Fitting a helical minibinder to a MarR family regulator

A binder at this site had to cover a stretch of leucine, methionine and phenylalanine side chains while also accommodating the arginines and glutamates among them. Nonpolar groups gain from leaving water, whereas charged groups pay for it unless they find a partner. The surface belonged to a putative MarR family transcriptional regulator from Pseudomonadota, and the binder had 71 residues. All structures and binding outcomes here were computed, not measured.

Target sequence: MPTHEESLGFLLADVSRLMRRGFEQNISGSTLTLGQARALAHVARNEGCRQVELAEQLEVKPITLARLLDQLEQAGLVERRADPDDRRAYRLYLRHEAEQALGDIRTAGTALLSQAMQGIDETEAAALASALRKMRVNLSSR

Starting binder: GREEIEAKLLRKLILFLEKLAELADQFNKIERRKREGASEEEAEEDEAEAEELFERALEAMLDLFYFMENN

Computed backbone of the complex, before any changes:
Amino acid sequence: MPTHEESLGFLLADVSRLMRRGFEQNISGSTLTLGQARALAHVARNEGCRQVELAEQLEVKPITLARLLDQLEQAGLVERRADPDDRRAYRLYLRHEAEQALGDIRTAGTALLSQAMQGIDETEAAALASALRKMRVNLSSR
Amino acid sequence: GREEIEAKLLRKLILFLEKLAELADQFNKIERRKREGASEEEAEEDEAEAEELFERALEAMLDLFYFMENN
């Protein structure tokens, strides 16, 4: 049995922490926070969704999302349009300026993943993928 | 509770890592098929699949990192 510092559980936690830190460093040239980047990416995949629907998808409180959207709108990245079918609701759209911010998020993610996978060859990657698929199956039946 | 948070973290981590592995498999497939003489149409289809897998991996990554920051 490996030591508790070298167990699979501790390695997974440590790798995750390091990857998060690396992503934050890679995006540090952007003015976006992690929450803003996450919200922007979700709007990009769900243009035209209502603000309340986005809060549910992001699993954040409505006031938290409202603050994030205010910040994204102030940055010129998102706009809120009145829902023609419900004047009290807003639907969310990207502004053209969001293209660069989304590109920065993708570049930061690509750089992180490339760095994390250094030295992992095809055989090792396939073995890792196989193990992870089994873990997902084991956890999905609960 | 703390145990529920840790369980959610583990599930989000497993999902992200599995999406990452799927993306890696697709990149390996693209490289192999290029060596085997894939057609331009096949190459375009392979690249479109890679783009979709990348978007899914990115989504899972951001969900995980946000959860870690707020828990």

Two binder helices formed the starting interface. The first laid nonpolar residues against target Met19, Leu113 and Met117, among others. The second met target Phe23 and Leu34 and formed salt bridges with Arg38, Arg45 and Arg106. Each step made substitutions in the reference, meaning the best binder up to that point, and was judged against it.

Our model estimated that Leu13Arg boosted binding greatly. On the first helix, leucine had rested against target Leu12 and Ser16. Arginine kept both neighbours and added Ala13, while binder Leu17 shifted from target Leu132 to Leu12. No salt bridge appeared, so the benefit may have come from a long side chain that packed with its stem and left its charged tip in water. This variant became the reference.

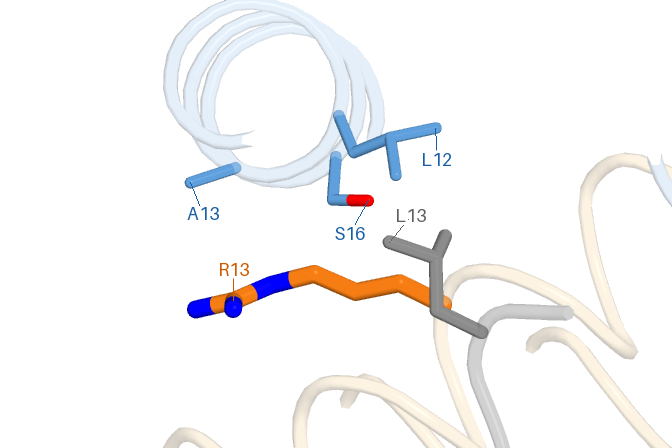
Leu13Arg beside target Leu12, Ala13 and Ser16, with the old side chain in gray, the new one in orange and target residues in blue. In every panel, a dashed line is a polar contact in that particular model; the text follows the consensus of the predictions, so the two can differ.

The bottom line on Ala21Arg was far poorer predicted binding. The alanine methyl group, on the first helix, had sat against target Leu128 and Ala129. With arginine, the binder could not be placed reliably. A bulky, charged group probably did not fit this close nonpolar approach, and alanine stayed.

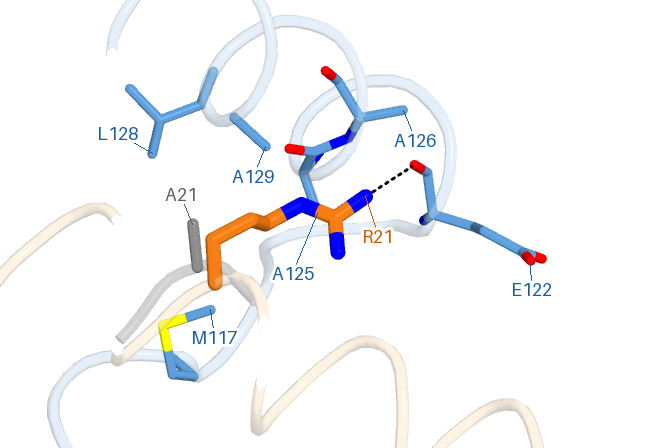
Ala21Arg with target Met117, Glu122, Ala125, Ala126, Leu128 and Ala129.

Introduced into the binder, Asn28Met/Asp63Ala gave an improved predicted affinity. On the first helix, Asn28 had touched target Glu122, and the longer methionine reached Asp121 as well. On the second, Ala63 gave up a salt bridge to target Arg38 but also removed a negative charge near target Glu59. Added packing or reduced repulsion could have helped, and this step alone could not separate them. Both substitutions were carried forward.

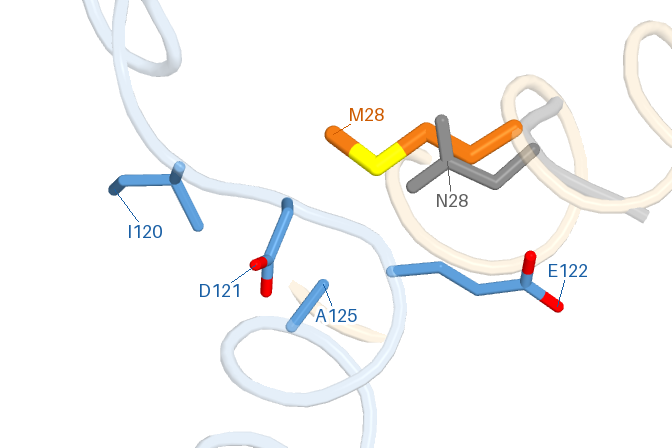
Asn28Met with target Ile120, Asp121, Glu122 and Ala125.

Seemingly, the Ala63Asp variant's computed affinity was about the same as that of the reference. Alanine had only grazed target Arg38, and aspartate restored the salt bridge, perhaps at an offsetting cost in lost hydration. Since this reversal made little difference, Met28 probably accounted for the preceding gain. The reference kept Ala63.

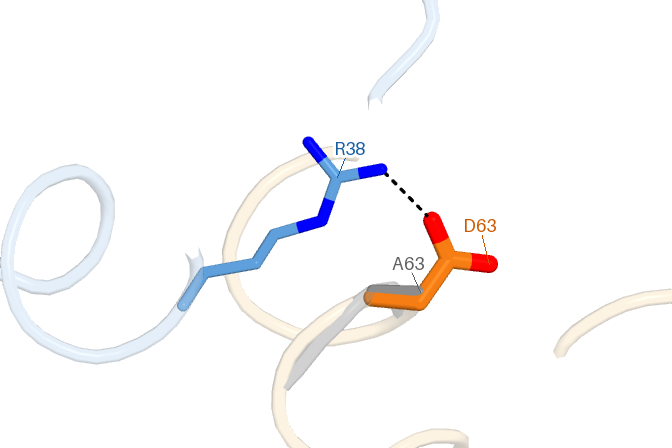
Ala63Asp beside target Arg38.

Here Ile14Met/Leu15Tyr was examined, and predicted binding was diminished. Met14 retained target Leu132 and Met135 but exchanged Arg136 for Leu139, while Tyr15 lay against Arg136 as leucine had. Elsewhere on this first helix, binder Leu23 and Phe27 lost target Leu113. The pair may have altered how the helix settled, though neither substitution could be blamed alone. Both were dropped.

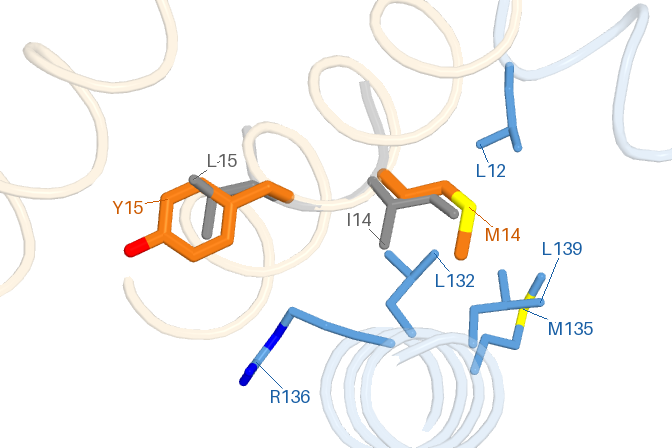
Ile14Met/Leu15Tyr with target Leu12, Leu132, Met135, Arg136 and Leu139.

Arg32Gly appeared to impair binding in the model. Arginine had lain against target Glu122 and paired with its charge, whereas glycine made no lasting contact. Losing that pairing was a likely cause, and glycine's flexibility may also have loosened the first helix. Arg32 was retained.

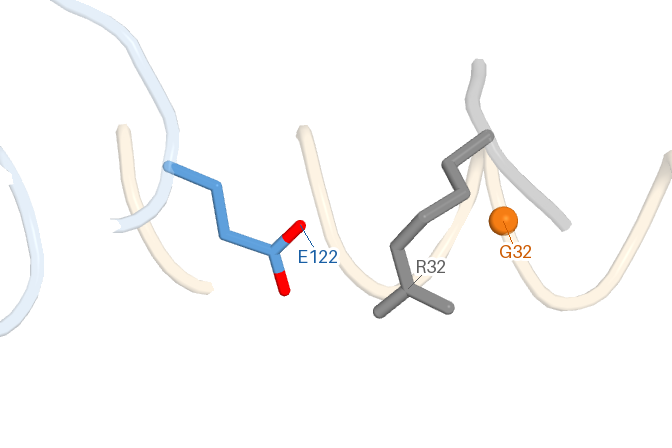
Arg32Gly beside target Glu122.

Our model estimated that Ala57Tyr strengthened binding. Alanine, on the second helix, had had no consistent partner. Tyrosine lay against target Gly109 and formed a hydrogen bond to its backbone, and binder Met61 also gained contact with that glycine. Having no side chain, glycine leaves the backbone of a helix accessible, which plausibly suited a ring tipped with a hydroxyl. Tyr57 joined the reference.

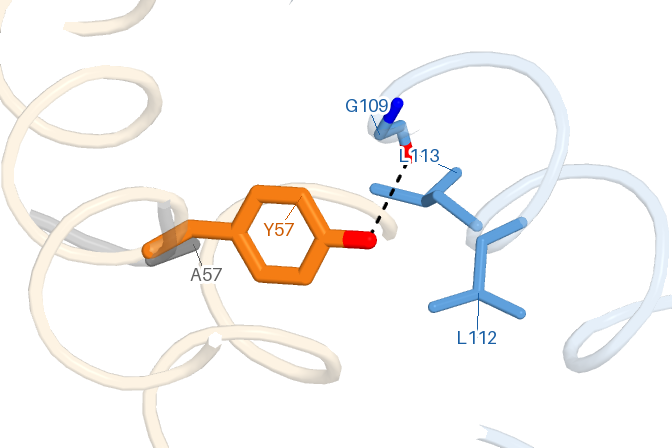
Ala57Tyr with target Gly109, Leu112 and Leu113.

For Ala63Leu, the bottom line was much poorer predicted binding. Alanine had made only glancing contact with target Arg38, and the leucine variant yielded no dependable arrangement of the complex. Since alanine and aspartate had both been tolerated, a larger nonpolar group may have been unsuitable beside that arginine, but there were no contacts to confirm this. Leucine was discarded.

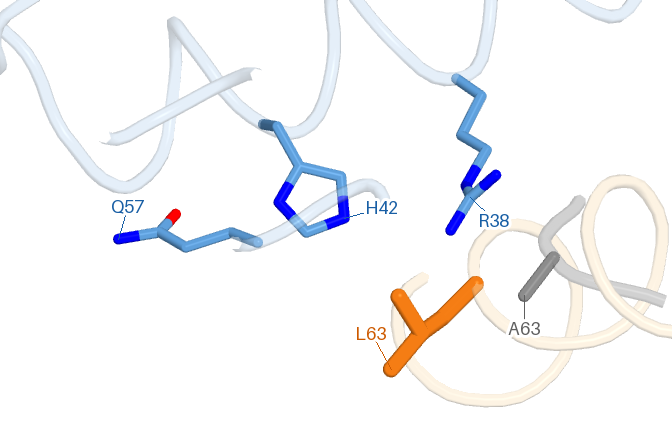
Ala63Leu with target Arg38, His42 and Gln57.

Placed in the binder's second helix, Phe65Asp compromised the predicted affinity. The ring had nestled among target Met19, Arg20, Phe23, Leu34 and Leu112. Aspartate kept Arg20 and Leu34 and made a salt bridge to the arginine, but lost the rest. The ion pair apparently could not repay the loss of nonpolar packing, so Phe65 remained.

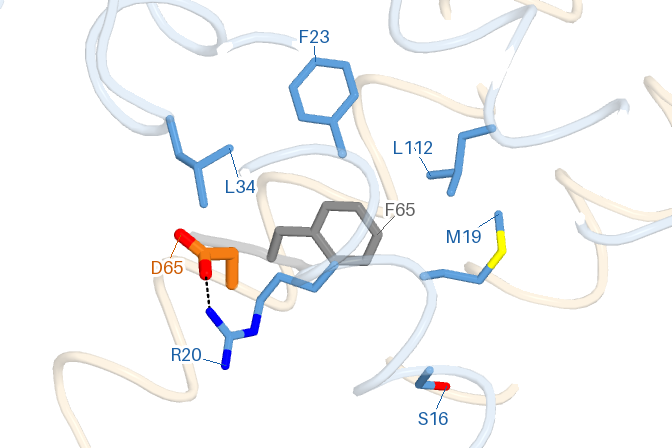
Phe65Asp with target Ser16, Met19, Arg20, Phe23, Leu34 and Leu112.

The Asp25Val variant's modelled affinity seemed lower than that of the reference. Both side chains touched target Ala125 and Ala126, and valine removed a like-charge approach to Glu122, so the local contacts did not explain the decline. Farther along the first helix, binder Lys12 lost its salt bridge to target Glu59 and binder Phe16 left target Met19, suggesting a wider shift. The reference was unchanged.

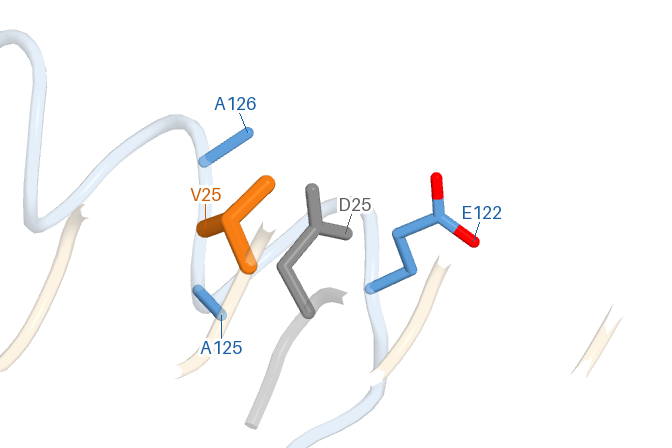
Asp25Val with target Glu122, Ala125 and Ala126.

When Met28Leu/Tyr66Trp was examined, predicted binding was essentially unaffected. Leucine preserved methionine's contacts with target Asp121 and Glu122. On the second helix, tryptophan covered target Gly35, Arg38 and Val60 as tyrosine had, and extended to Thr64. Each substitution conserved the character of its side chain, which may explain the tolerance. Neither was adopted.

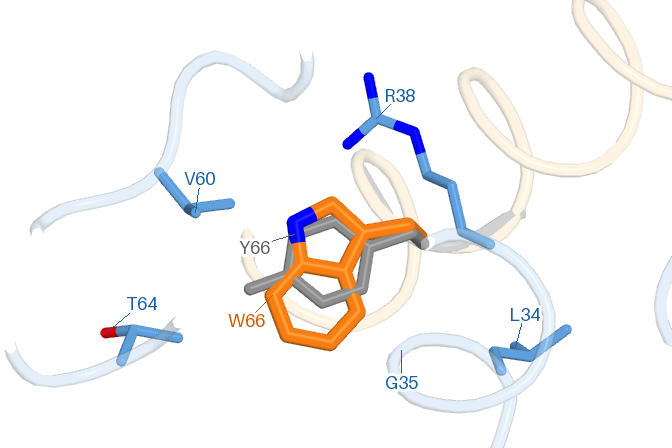
Tyr66Trp with target Leu34, Gly35, Arg38, Val60 and Thr64.

Ala21Trp/Tyr57Gln appeared to impair predicted binding severely. Tryptophan added target Met117, Ile120 and Leu132 to alanine's contacts with Leu128 and Ala129, while glutamine lost both the packing and the hydrogen bond at target Gly109. More contact need not mean a better fit, and the large ring may have wedged the helices apart. Either substitution could have done the damage, and neither was kept.

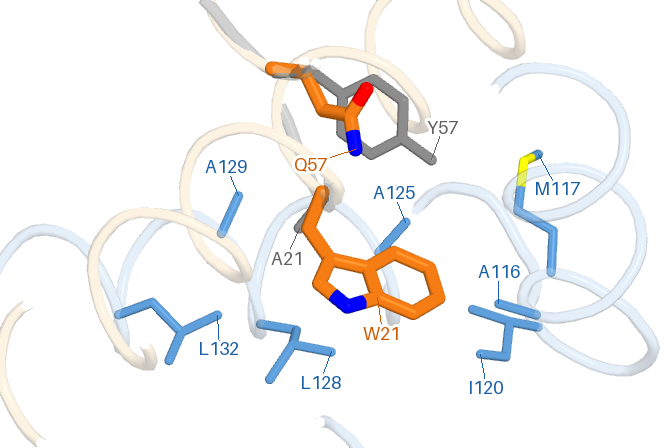
Ala21Trp/Tyr57Gln with target residues including Met117, Ile120, Leu128, Ala129 and Leu132.

Our model estimated that Leu20Met left binding about the same. From the first helix, both side chains met target Met19, Leu113 and Met117. This nonpolar patch seemed to accept a branched or an unbranched partner of similar size. The reference kept leucine.

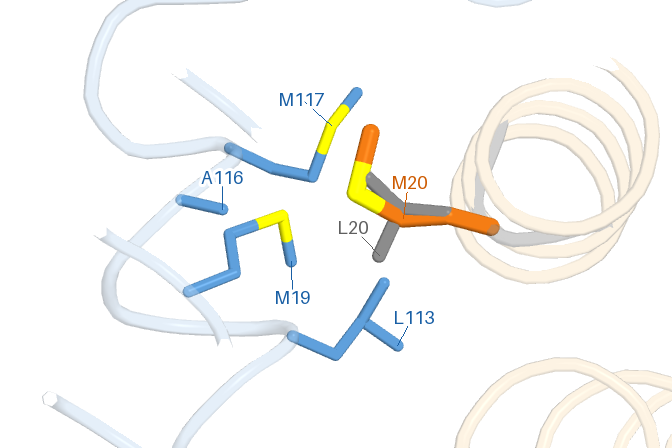
Leu20Met with target Met19, Leu113, Ala116 and Met117.

The bottom line on Asp25Val/Ala63Asp was little change in predicted binding. Valine again kept target Ala125 and Ala126 while removing the charge near Glu122, and Asp63 regained the salt bridge to target Arg38. Valine alone had been unfavorable, so aspartate may have compensated here, despite being neutral in an earlier reference. The effects of substitutions need not simply add. The pair was not carried forward.

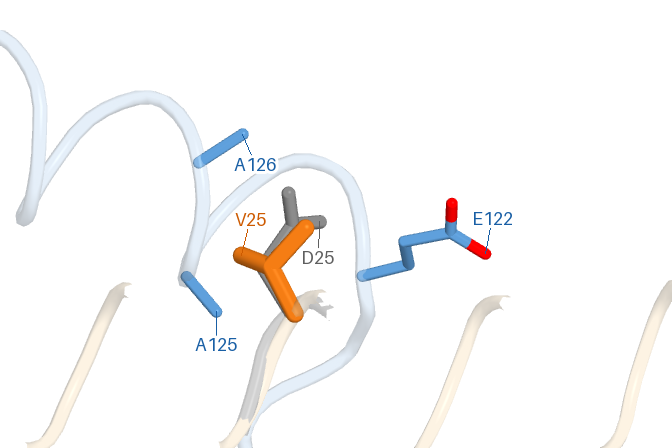
Asp25Val beside target Glu122, Ala125 and Ala126.

Introduced into the first helix, Phe27Ile gave a reduced predicted affinity. Isoleucine still touched target Leu113, as the ring had, but binder Leu10 lost target Leu139 and binder Lys12 lost its salt bridge to target Glu59. The smaller, beta-branched side chain may have seated the helix differently, although the local contact gave no clear explanation. Phe27 stayed.

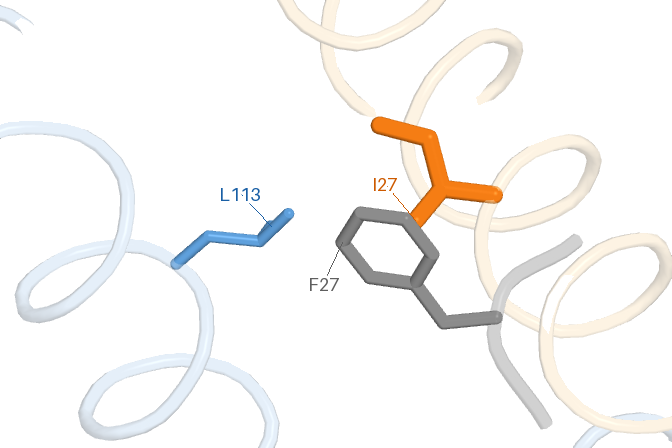
Phe27Ile beside target Leu113.

Seemingly, the Lys29Arg/Tyr57Phe variant's computed affinity was far below that of the reference. On the first helix, Arg29 settled against target Glu122, which lysine had hardly reached. Phe57, lacking the hydroxyl, lost the backbone hydrogen bond and lay against target Leu113 instead of Gly109. That loss was a plausible cause, but Lys29Arg was never tested alone. Both were set aside.

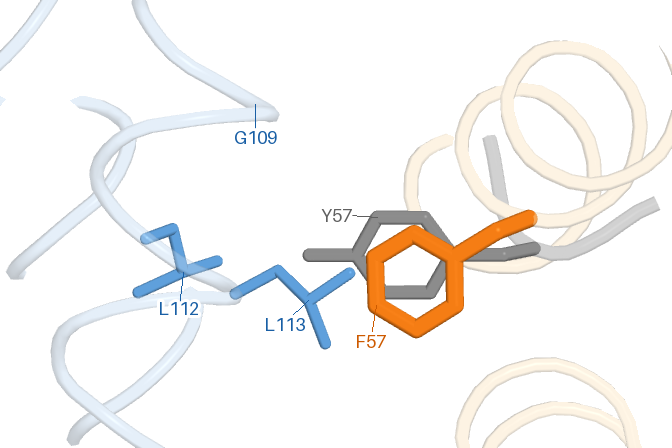
Tyr57Phe with target Gly109, Leu112 and Leu113.

Here Leu23Ile/Tyr66Ser was examined, and modelled binding was about the same. Isoleucine maintained leucine's contact with target Leu113. Serine gave up tyrosine's contacts with target Gly35, Arg38 and Val60 and touched Leu34 instead. An aromatic ring at binder position 66 thus seemed dispensable, at least alongside Ile23. The reference stood.

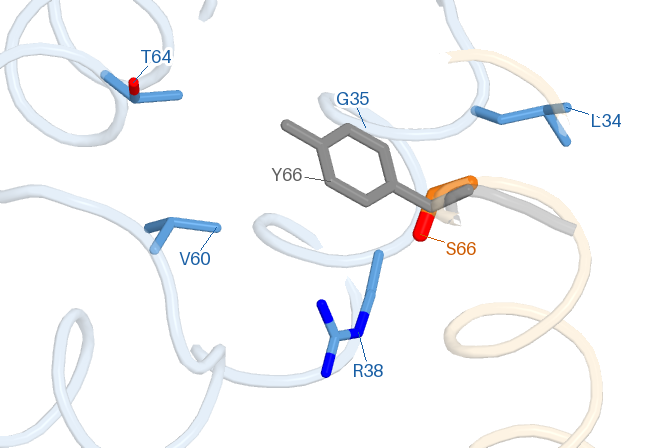
Tyr66Ser with target Leu34, Gly35, Arg38, Val60 and Thr64.

Tyr57Leu/Glu69Trp appeared to weaken predicted binding greatly. Leucine lost tyrosine's hold on target Gly109 and found no stable alternative. Near the end of the second helix, Trp69 removed a negative charge close to target Glu24 but only brushed Leu34, against which glutamate had rested. Losing Tyr57 probably contributed, though tryptophan's share was unknown. Neither substitution was retained.

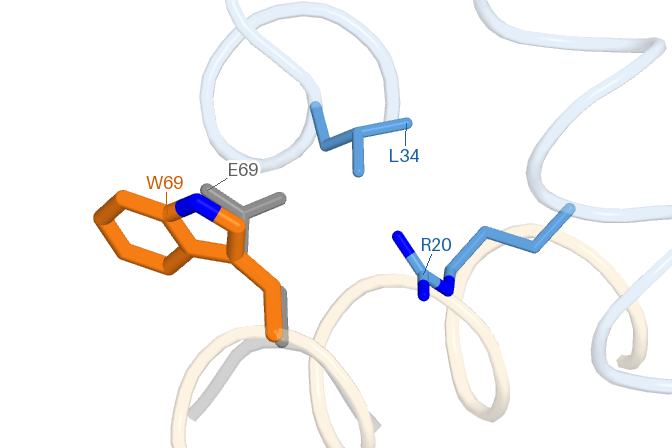
Glu69Trp with target Arg20 and Leu34.

The best design overall carried Leu13Arg/Asn28Met/Ala57Tyr/Asp63Ala. It was predicted to bind far better than the starting binder, and its interface was modelled with confidence.

Final binder: GREEIEAKLLRKRILFLEKLAELADQFMKIERRKREGASEEEAEEDEAEAEELFERYLEAMLALFYFMENN

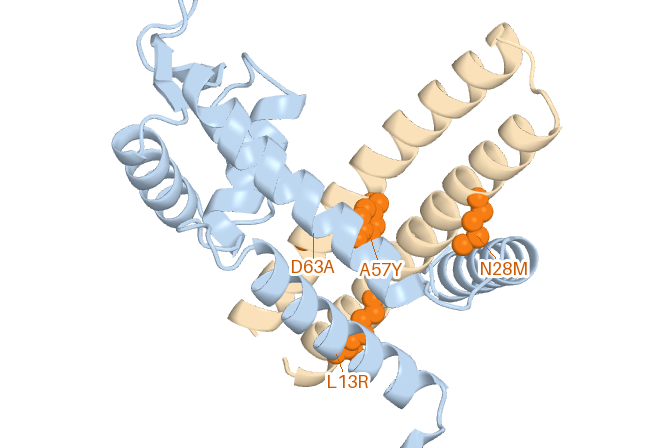
The whole final complex, with the target in pale blue, the binder in pale orange and the side chains that differ from the start as orange spheres.

On the binder's first helix, the predictions favored arginine over leucine at position 13, a small residue at 21 against target Leu128 and Ala129, and phenylalanine at 27 against target Leu113. Leucine or methionine suited position 20 and apparently 28. Around target Glu122, they favored a positive partner at binder position 32 and, in the presence of Ala63, aspartate over valine at 25.

On the second helix, they favored tyrosine at 57, able to hydrogen bond to the backbone of target Gly109, and phenylalanine at 65 in the nonpolar cluster around target Phe23. Position 63 accepted alanine or aspartate, and 66 seemed permissive. The changes to avoid were bulk at 21, glycine at 32, leucine at 63, aspartate at 65 and the Met14/Tyr15 pair. Every variant that replaced Tyr57 also fared much worse, although each carried another substitution. Overall, the predictions favored side chains matched to the local space and chemistry, and an extra contact or salt bridge did not by itself ensure a gain.